A protein surface rich in carboxylates is well satisfied by water, so a binder must replace the hydrogen bonds it displaces while covering what nonpolar surface it can find. This site on a bacterial Rieske domain-containing protein posed that problem, with aspartates and glutamates scattered around a tryptophan and a few aliphatic side chains.

The target sequence: MTDQIRWVEAATLDELWQGEILDVELEGEPVLLVHLLDGAIRAYQGICPHQEVLLADGKWDEETNVLLCGGHHWEFDLTSGSGINPSGCRLYRYPVRTDGAAVRVGLPQDGERHYNRCPGT

The starting binder, a nanobody: EVQLVESGGGVVQPGGSLRLSCAASGSSFRLLNMYWYRQAAGIERELIATITSRGVAYYVDSVKGRFTISRDNSENTMYLQMNSLRAEDTGLYYCAARRPKGRDREPYWGQGTLVTVSS

In silico complex, binder last:
């Protein structure tokens, strides 16, 4: 599903320095933006799949890139979006690019619901 | 509100060393990510190093191995140890600080300290 991506400006680099996390709302959807220390920028659907809390309110270990979700301390790898504890969870990852000072997120136009998933408890 | 004051700039020969300090006052230093920027004449201000509130450091390639960033939360001070200085390191060095999350976070900037590397 690559033919219909609509790129929207989610933030500027002035709003998201290296080592920072930002929650944004794009067309009614919470999106987590992370500017990793190595310079990579990631965008994930912003709701913890366990409880409806923002991933941005979690605790990020910048050295390991593990995000600890609030509530029950579920762990996610922010490099890949994979669940660590519990395993099997997955964060939905949006395409991201930078264009000058703009951080743009690619929104799929496929009519499908895209959300963070955890198939078991 | 946080106020940042840099010190330690000066004139040094190529190959020399300087240690810059960035003293913070007025707010919680330990919660901030801290940054060093430099600005050479006619060039945009560039990030050169950062140290997160948890103490994780990052360096751009041009200074890696020569510069060391550190922080002392008991003294509310960040440092930049600059070794093996080159003429291209000449510029105005700024410290900056910001909370690592939230949308409405204004950055704090120091006034800058001048480093001149010349023979």
């Amino acid at each position: 599903m690559t033919d219909q991506i609509r790129w929207v400006e989610a933030a500027t680099l002035d709003e998201l320095w290296q080592g920072e996390i930002l929650d944004v709302e794009l067309e009614g959807e919470p999106v987590l933006l992370v500017h990793l220390l190595d310079g990579a920028i990631r965008a994930y659907q912003g709701i913890c799949p366990h409880q409806e809390v923002l991933l941005a309110d979690g605790k990020w270990d910048e050295e390991t890139n593990v995000l600890l979700c609030g509530g029950h301390h579920w762990e996610f790898d922010l490099t890949s979006g994979s669940g660590i504890n519990p395993s099997g969870c997955r964060l939905y990852r949006y395409p991201v690019r930078t264009d000058g000072a703009a951080v743009r997120v690619g929104l799929p136009q496929d009519g499908e619901r895209h959300y963070n998933r955890c198939p078991g408890t | 509100e946080v106020q940042l004051v840099e010190s330690g700039g000066g004139v040094v020969q190529p190959g020399g060393s300087l240690r810059l300090s960035c003293a913070a006052s007025g707010s919680s230093f330990r919660l901030l990510n801290m940054y060093w920027y430099r600005q050479a004449a006619g060039i945009e201000r560039e990030l050169i190093a950062t140290i997160t509130s948890r103490g994780v450091a990052y360096y751009v390639d041009s200074v890696k191995g020569r510069f060391t960033i550190s922080r002392d939360n008991s003294e509310n001070t960040m440092y930049l140890q600059m070794n093996s200085l080159r003429a291209e390191d000449t510029g105005l060095y700024y410290c900056a600080a910001r909370r690592p999350k939230g949308r409405d976070r204004e950055p704090y900037w120091g006034q800058g300290t001048l480093v001149t590397v010349s023979s």

Residues are numbered sequentially along each chain, not by an antibody scheme. Every structure and every change in binding described here was computed, not measured. Each candidate was built on, and compared with, the working design, meaning the best one up to that point.

The first candidate was P107V, in the binder's CDR3 loop, where Pro107 lay against the target's Trp17. The change was predicted to decrease affinity. The variant could not be placed on the target with confidence, so the valine's contacts were unknown. Proline's ring restrains the backbone and fits well against aromatic faces, and either property may have been missed.

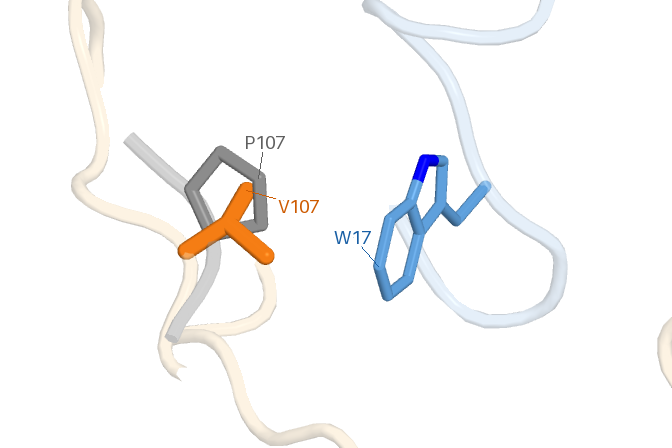
P107V is shown beside target Trp17, with the old side chain in gray, the new one in orange and the target in blue. The close-ups each come from a single predicted structure, whose polar contacts are dashed; the discussion ignores those that don't recur across predictions.

In CDR1, N33Y replaced an asparagine that hydrogen-bonded to the backbone of target Gly19. The computed verdict was strongly detrimental. No reliable bound structure emerged, but a tyrosine was plausibly too large for a place where a short amide reached the target's main chain.

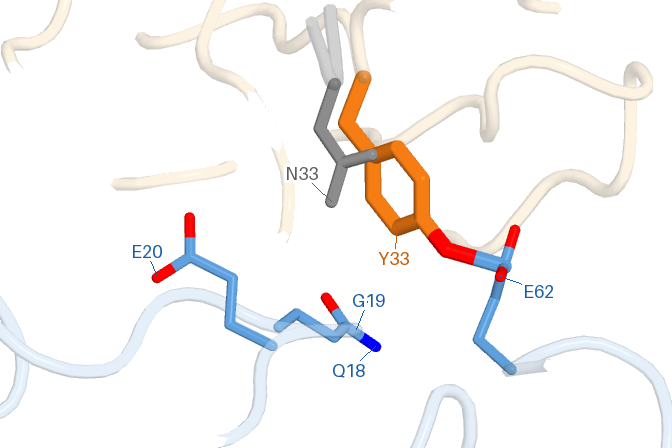
N33Y is shown with target Gln18, Gly19, Glu20 and Glu62.

V56N/K101F altered two loops. The binder's Val56, in CDR2, rested on target Leu37 and Glu63, while its Lys101, in CDR3, lay along target Ile21 and hydrogen-bonded to the backbone of target Ala56 and Gly58. This variant lost predicted affinity. Its placement was uncertain, and the loss could not be assigned to either substitution.

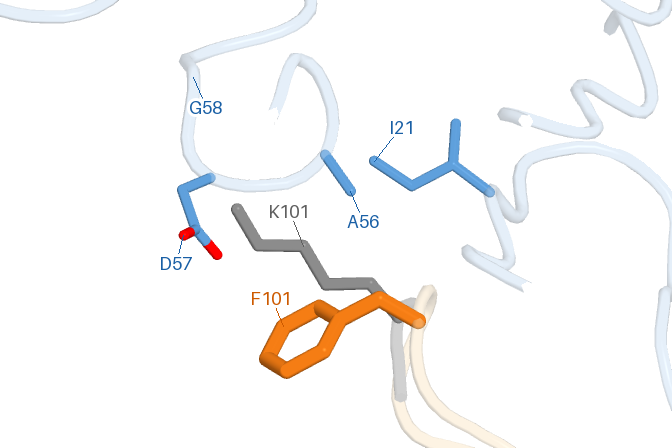
K101F is shown with target Ile21, Ala56, Asp57 and Gly58.

P107I returned to the proline on target Trp17. Modelled binding was severely impaired, and no dependable complex was obtained. Valine and isoleucine are both nonpolar and both branch near the backbone, so their results suggested that hydrophobicity could not stand in for proline's shape or stiffness.

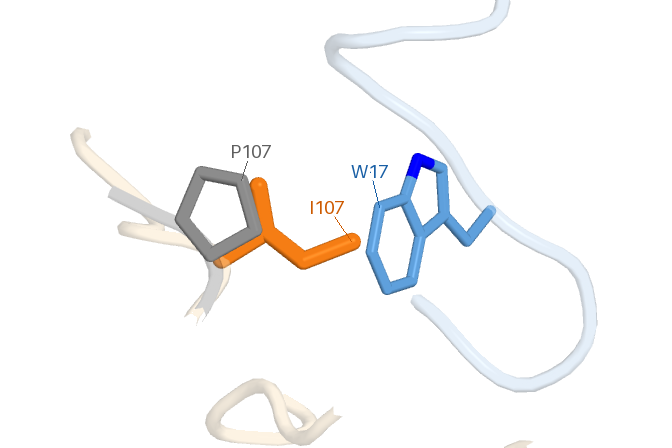
P107I is laid onto the earlier design's pose, beside target Trp17.

Y35I/K101Q/R105K changed the binder's Lys101 along with two other residues. Tyr35, in CDR1, touched target Trp17 and hydrogen-bonded to the backbone of target Gln18. Arg105, in CDR3, bonded to the backbone of target Glu15 and formed a salt bridge with target Glu20. Together the changes left predicted affinity about the same, and they were not kept.

Ile35 retained the contact with target Trp17 but lost the hydrogen bond, Gln101 reproduced the lysine's contacts, and Lys105 turned to target Leu22 and the Ile21 backbone. Elsewhere, binder Asn33 gained contact with target Trp17 and binder Tyr37 with target Asp14, while binder Thr52 left target Glu62. Gains and losses may have cancelled.

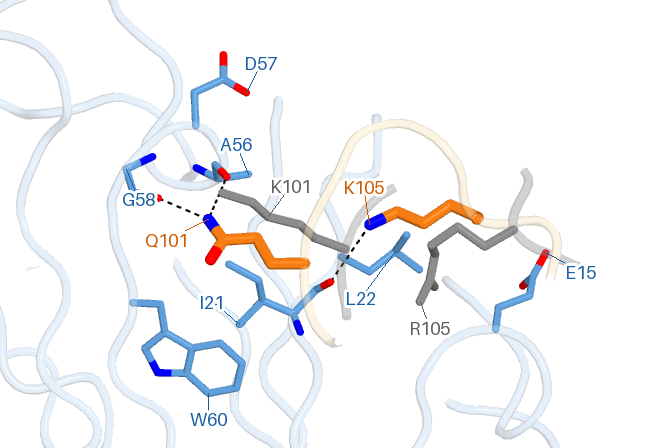
K101Q and R105K are shown with target residues including Glu15, Ile21, Leu22, Ala56 and Gly58.

Y58S replaced a CDR2 tyrosine that leaned on target Leu37. The prediction was favorable, and this candidate became the working design. Ser58 still touched that leucine, and the binder's Leu47 now met target Gln18. Removing the bulky ring may have let this face of the nanobody settle closer.

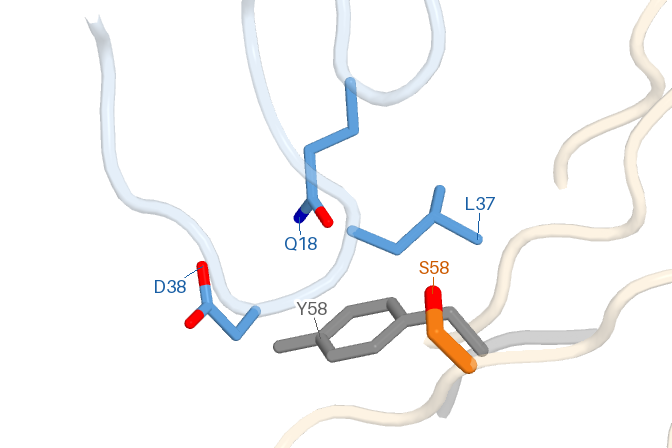
Y58S is shown with target Gln18, Leu37 and Asp38.

K101S shortened the CDR3 lysine, which in the new working design hydrogen-bonded to the backbone of target Gly58. The variant was predicted to lose a great deal of affinity. It had no trustworthy bound arrangement, and the lysine's modest contact did not by itself explain so large a drop.

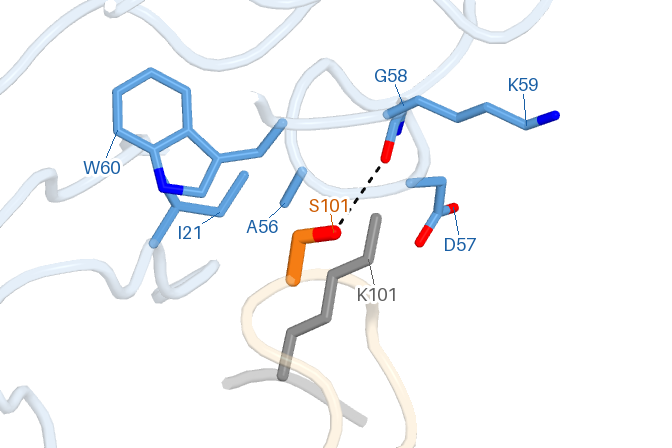
K101S is shown with target Ile21 and the stretch from Ala56 to Trp60.

R98A removed a CDR3 side chain that hydrogen-bonded to the backbone of target Asp14, lay against target Trp17 and formed a salt bridge with target Glu20. Computed binding was greatly impaired, and the variant's position was unresolved. Arginine's flat, positive guanidinium group can donate hydrogen bonds, pair with a carboxylate and rest on an aromatic ring all at once, which probably suited this spot. Alanine's methyl group offers little of that.

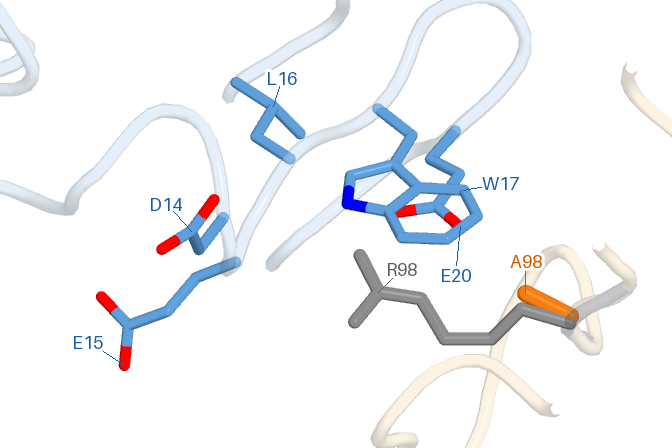
R98A is laid onto the earlier design's pose, near target Asp14, Trp17 and Glu20.

R54S/V56A/A57T reworked CDR2. There Arg54 formed salt bridges with target Asp61 and Glu62, Val56 touched target Leu37 and Glu63, and Ala57 had no steady partner. The combination increased predicted affinity and joined Y58S in the working design. Ser54 hydrogen-bonded to target Glu62, the binder's Ala56 sat against target Glu63, and Thr57 only grazed target Leu37 and Glu63.

Exposed salt bridges often contribute little, because water competes for the charges and a long side chain must give up mobility. A more compact loop surface may have fitted better, although no single substitution could be credited.

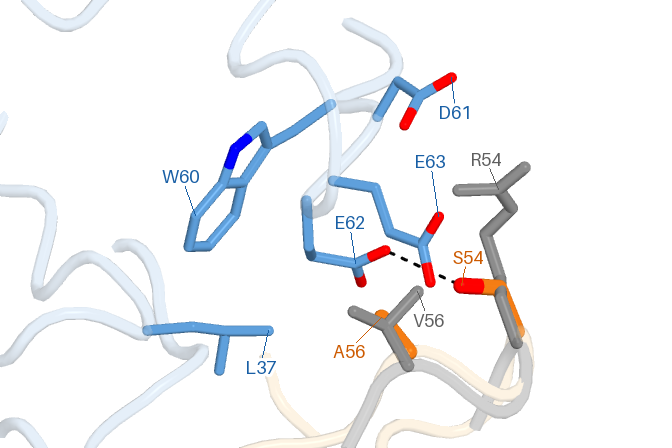
V56A and R54S are shown with target Leu37 and the stretch from Trp60 to Glu63.

R98I put a branched hydrocarbon in place of the arginine that engaged target Asp14, Trp17 and Glu20. The modelled effect was highly detrimental, with no credible complex to inspect. Isoleucine offers more nonpolar surface than alanine, but that apparently could not replace the arginine's reach, charge and hydrogen bonding.

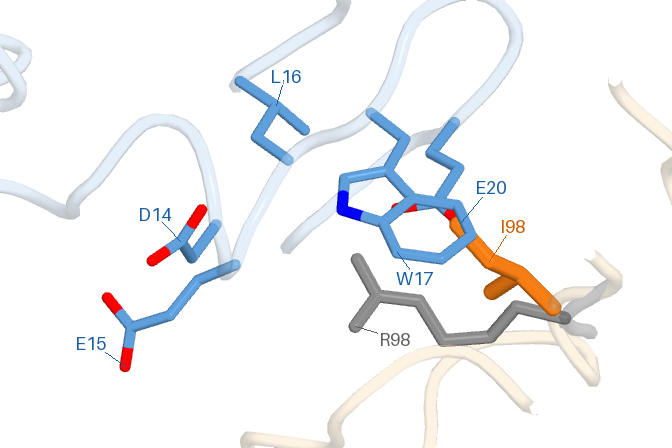
R98I is overlaid on the earlier design's pose, near target Asp14, Trp17 and Glu20.

R98E reversed the charge at the same binder position, opposite target Glu20. The variant lost much of its predicted affinity and could not be reliably positioned. A glutamate here would probably be repelled by the neighboring acids, and it could not donate a hydrogen bond to the target's backbone.

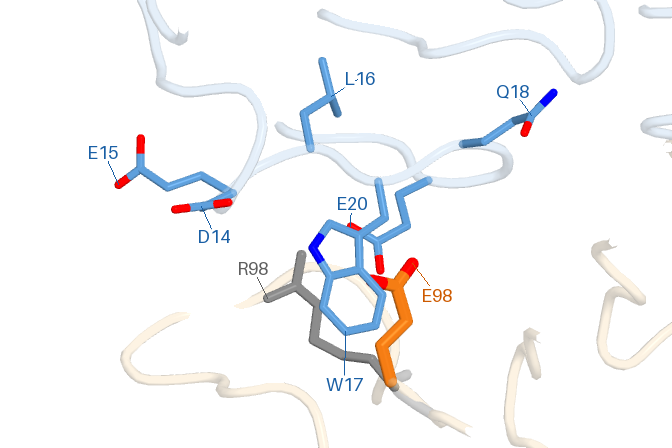
R98E is laid onto the earlier design's pose, near target Asp14, Glu15, Trp17 and Glu20.

R98L/R99Y changed that arginine together with its CDR3 neighbor Arg99, which only brushed target Glu20. Binding was predicted to be far weaker, and the bound geometry remained uncertain. The tyrosine's effect could not be separated out, but the result matched the other replacements of binder Arg98.

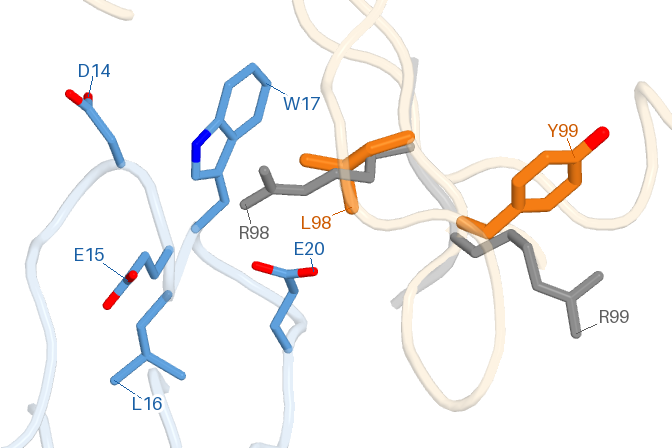
R98L/R99Y is shown with target Asp14, Glu15, Leu16, Trp17 and Glu20.

Y35L/A56V/K101R involved all three binder loops. Tyr35 contacted target Trp17 and Gln18, the binder's Ala56 touched target Glu63, and Lys101 bonded to the backbone of target Ala56 and Gly58. These changes sharply decreased predicted affinity, leaving no dependable structure. Leucine lacks the tyrosine's hydroxyl, but so did the isoleucine tolerated in an earlier combination, and the cause stayed unclear.

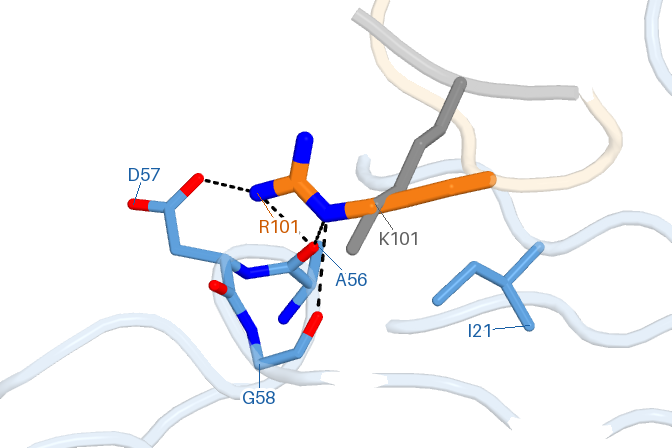
K101R is shown with target Ile21, Ala56, Asp57 and Gly58.

K101S/R103P replaced the same backbone-bonding lysine along with Arg103, a CDR3 residue with no steady target contact. The computed verdict was beneficial, and both substitutions entered the working design. Ser101 only skimmed target Ile21 and Ala56, and Pro103 had no lasting contact, so the contacts did not explain the gain.

Proline may have stiffened the loop in a useful shape. However, CDR2 had also changed since K101S alone fared so poorly, so the reversal could not be credited to proline with certainty.

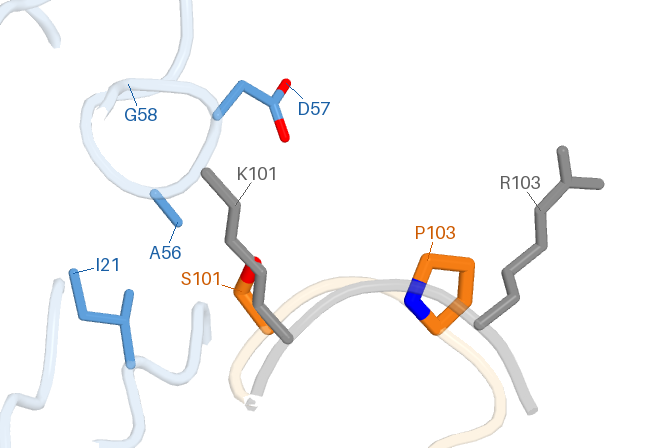
K101S/R103P is shown with target Ile21, Ala56, Asp57 and Gly58.

T50W/S54Y/S101Y exchanged three small binder residues for aromatic ones. In CDR2, Thr50 hydrogen-bonded to target Gln18 and Ser54 to target Glu62, while in CDR3 Ser101 lightly touched target Ile21 and Ala56. The variant suffered a large loss of predicted affinity. No convincing complex emerged. Crowding and lost hydrogen bonds were plausible causes, though any of the rings could have been responsible.

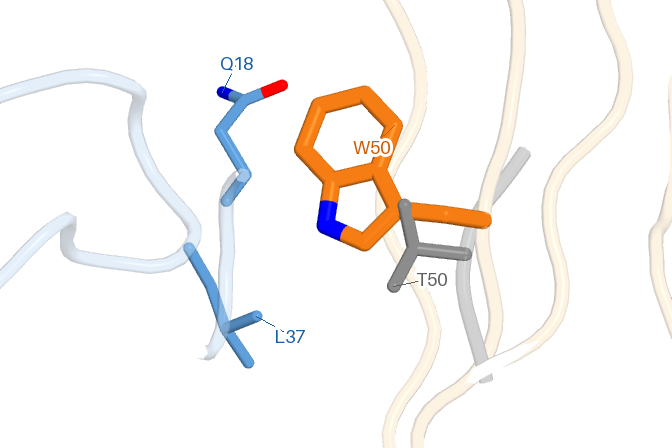
T50W is shown with target Gln18 and Leu37.

S28I/T57A/S58G combined a change at CDR1 Ser28, which had no steady contact, with two in CDR2. Thr57 grazed target Leu37, and Ser58 both rested on that leucine and hydrogen-bonded to its backbone. Modelled binding was heavily impaired.

Ile28 still had no steady partner, Ala57 still grazed the leucine, and the binder's Gly58 made only faint contact with target Gln18 and Leu37. Binder Thr50 gained contact with target Leu37, but in CDR3 Pro100 lost its packing against target Glu20 and its main-chain hydrogen bond with target Ile21. Losing the serine's hold may have shifted the whole nanobody, though that substitution was not tested alone.

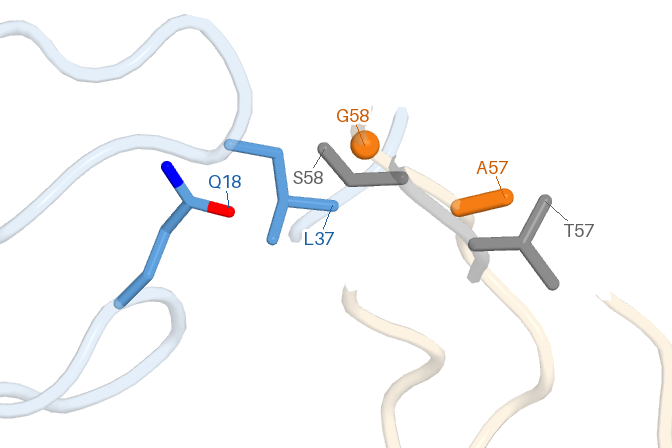
S58G and T57A are shown with target Gln18 and Leu37.

R105L replaced the CDR3 arginine that bonded to the backbone of target Glu15 and paired with target Glu20. The change greatly decreased predicted affinity. Leu105 found no steady contact, and binder Pro100 no longer rested on target Glu20. Since lysine had been tolerated here in combination, the position probably needed a long, positive hydrogen-bond donor.

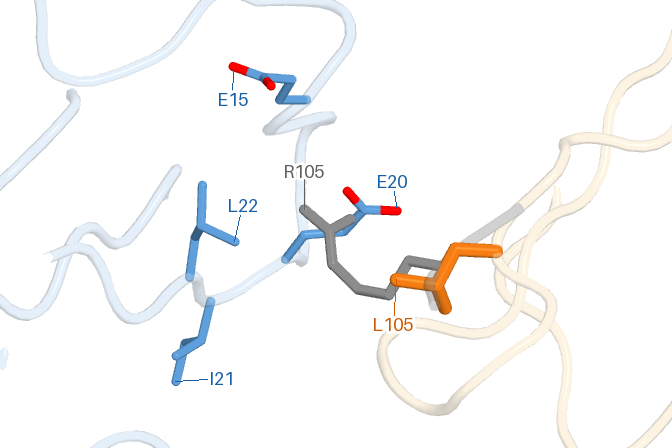
R105L is shown with target Glu15, Glu20, Ile21 and Leu22.

The best design overall carried R54S/V56A/A57T/Y58S/K101S/R103P. It was predicted to bind far better than the starting nanobody, and its interface was modelled with confidence.

Its sequence: EVQLVESGGGVVQPGGSLRLSCAASGSSFRLLNMYWYRQAAGIERELIATITSSGATSYVDSVKGRFTISRDNSENTMYLQMNSLRAEDTGLYYCAARRPSGPDREPYWGQGTLVTVSS

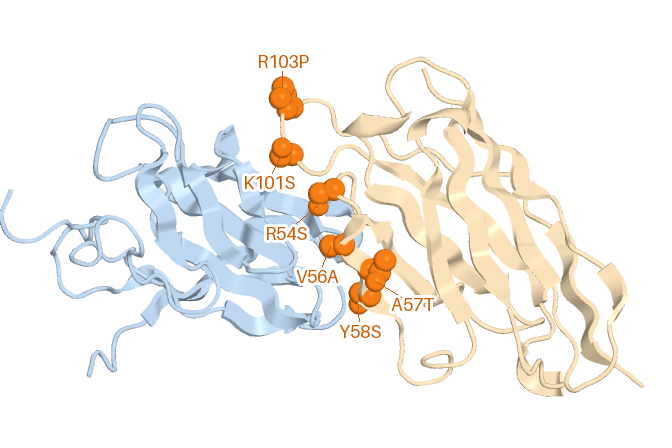
The whole final complex is shown with the target in pale blue, the binder in pale orange and the side chains that differ from the start as orange spheres.

The predictions favored a binder that surrounded target Trp17 and answered the acidic stretch around it. The binder's Tyr35, Ala96, Arg98, Pro107 and framework Trp109 covered the tryptophan, while its Arg98 and Arg105 paired with target Glu20 and bonded to nearby backbone. Binder Asn33 and Pro100 added hydrogen bonds to the target's main chain. The preferred side chains were arginine at binder position 98, proline at 107 and a long cation at 105.

In CDR2, the predictions favored small residues: Thr50, Ser54 and Ser58 for hydrogen bonds to target Gln18, Glu62 and Leu37 respectively, and Thr52 and Ala56 for close packing. Positive charge was therefore not needed opposite every acid, and the preference at binder position 101 depended on the rest of the design. The changes to avoid, as modelled, were replacing the binder's Arg98, putting leucine at 105 or a branched aliphatic residue at 107, and adding aromatic bulk at 33 or at 50, 54 and 101 together.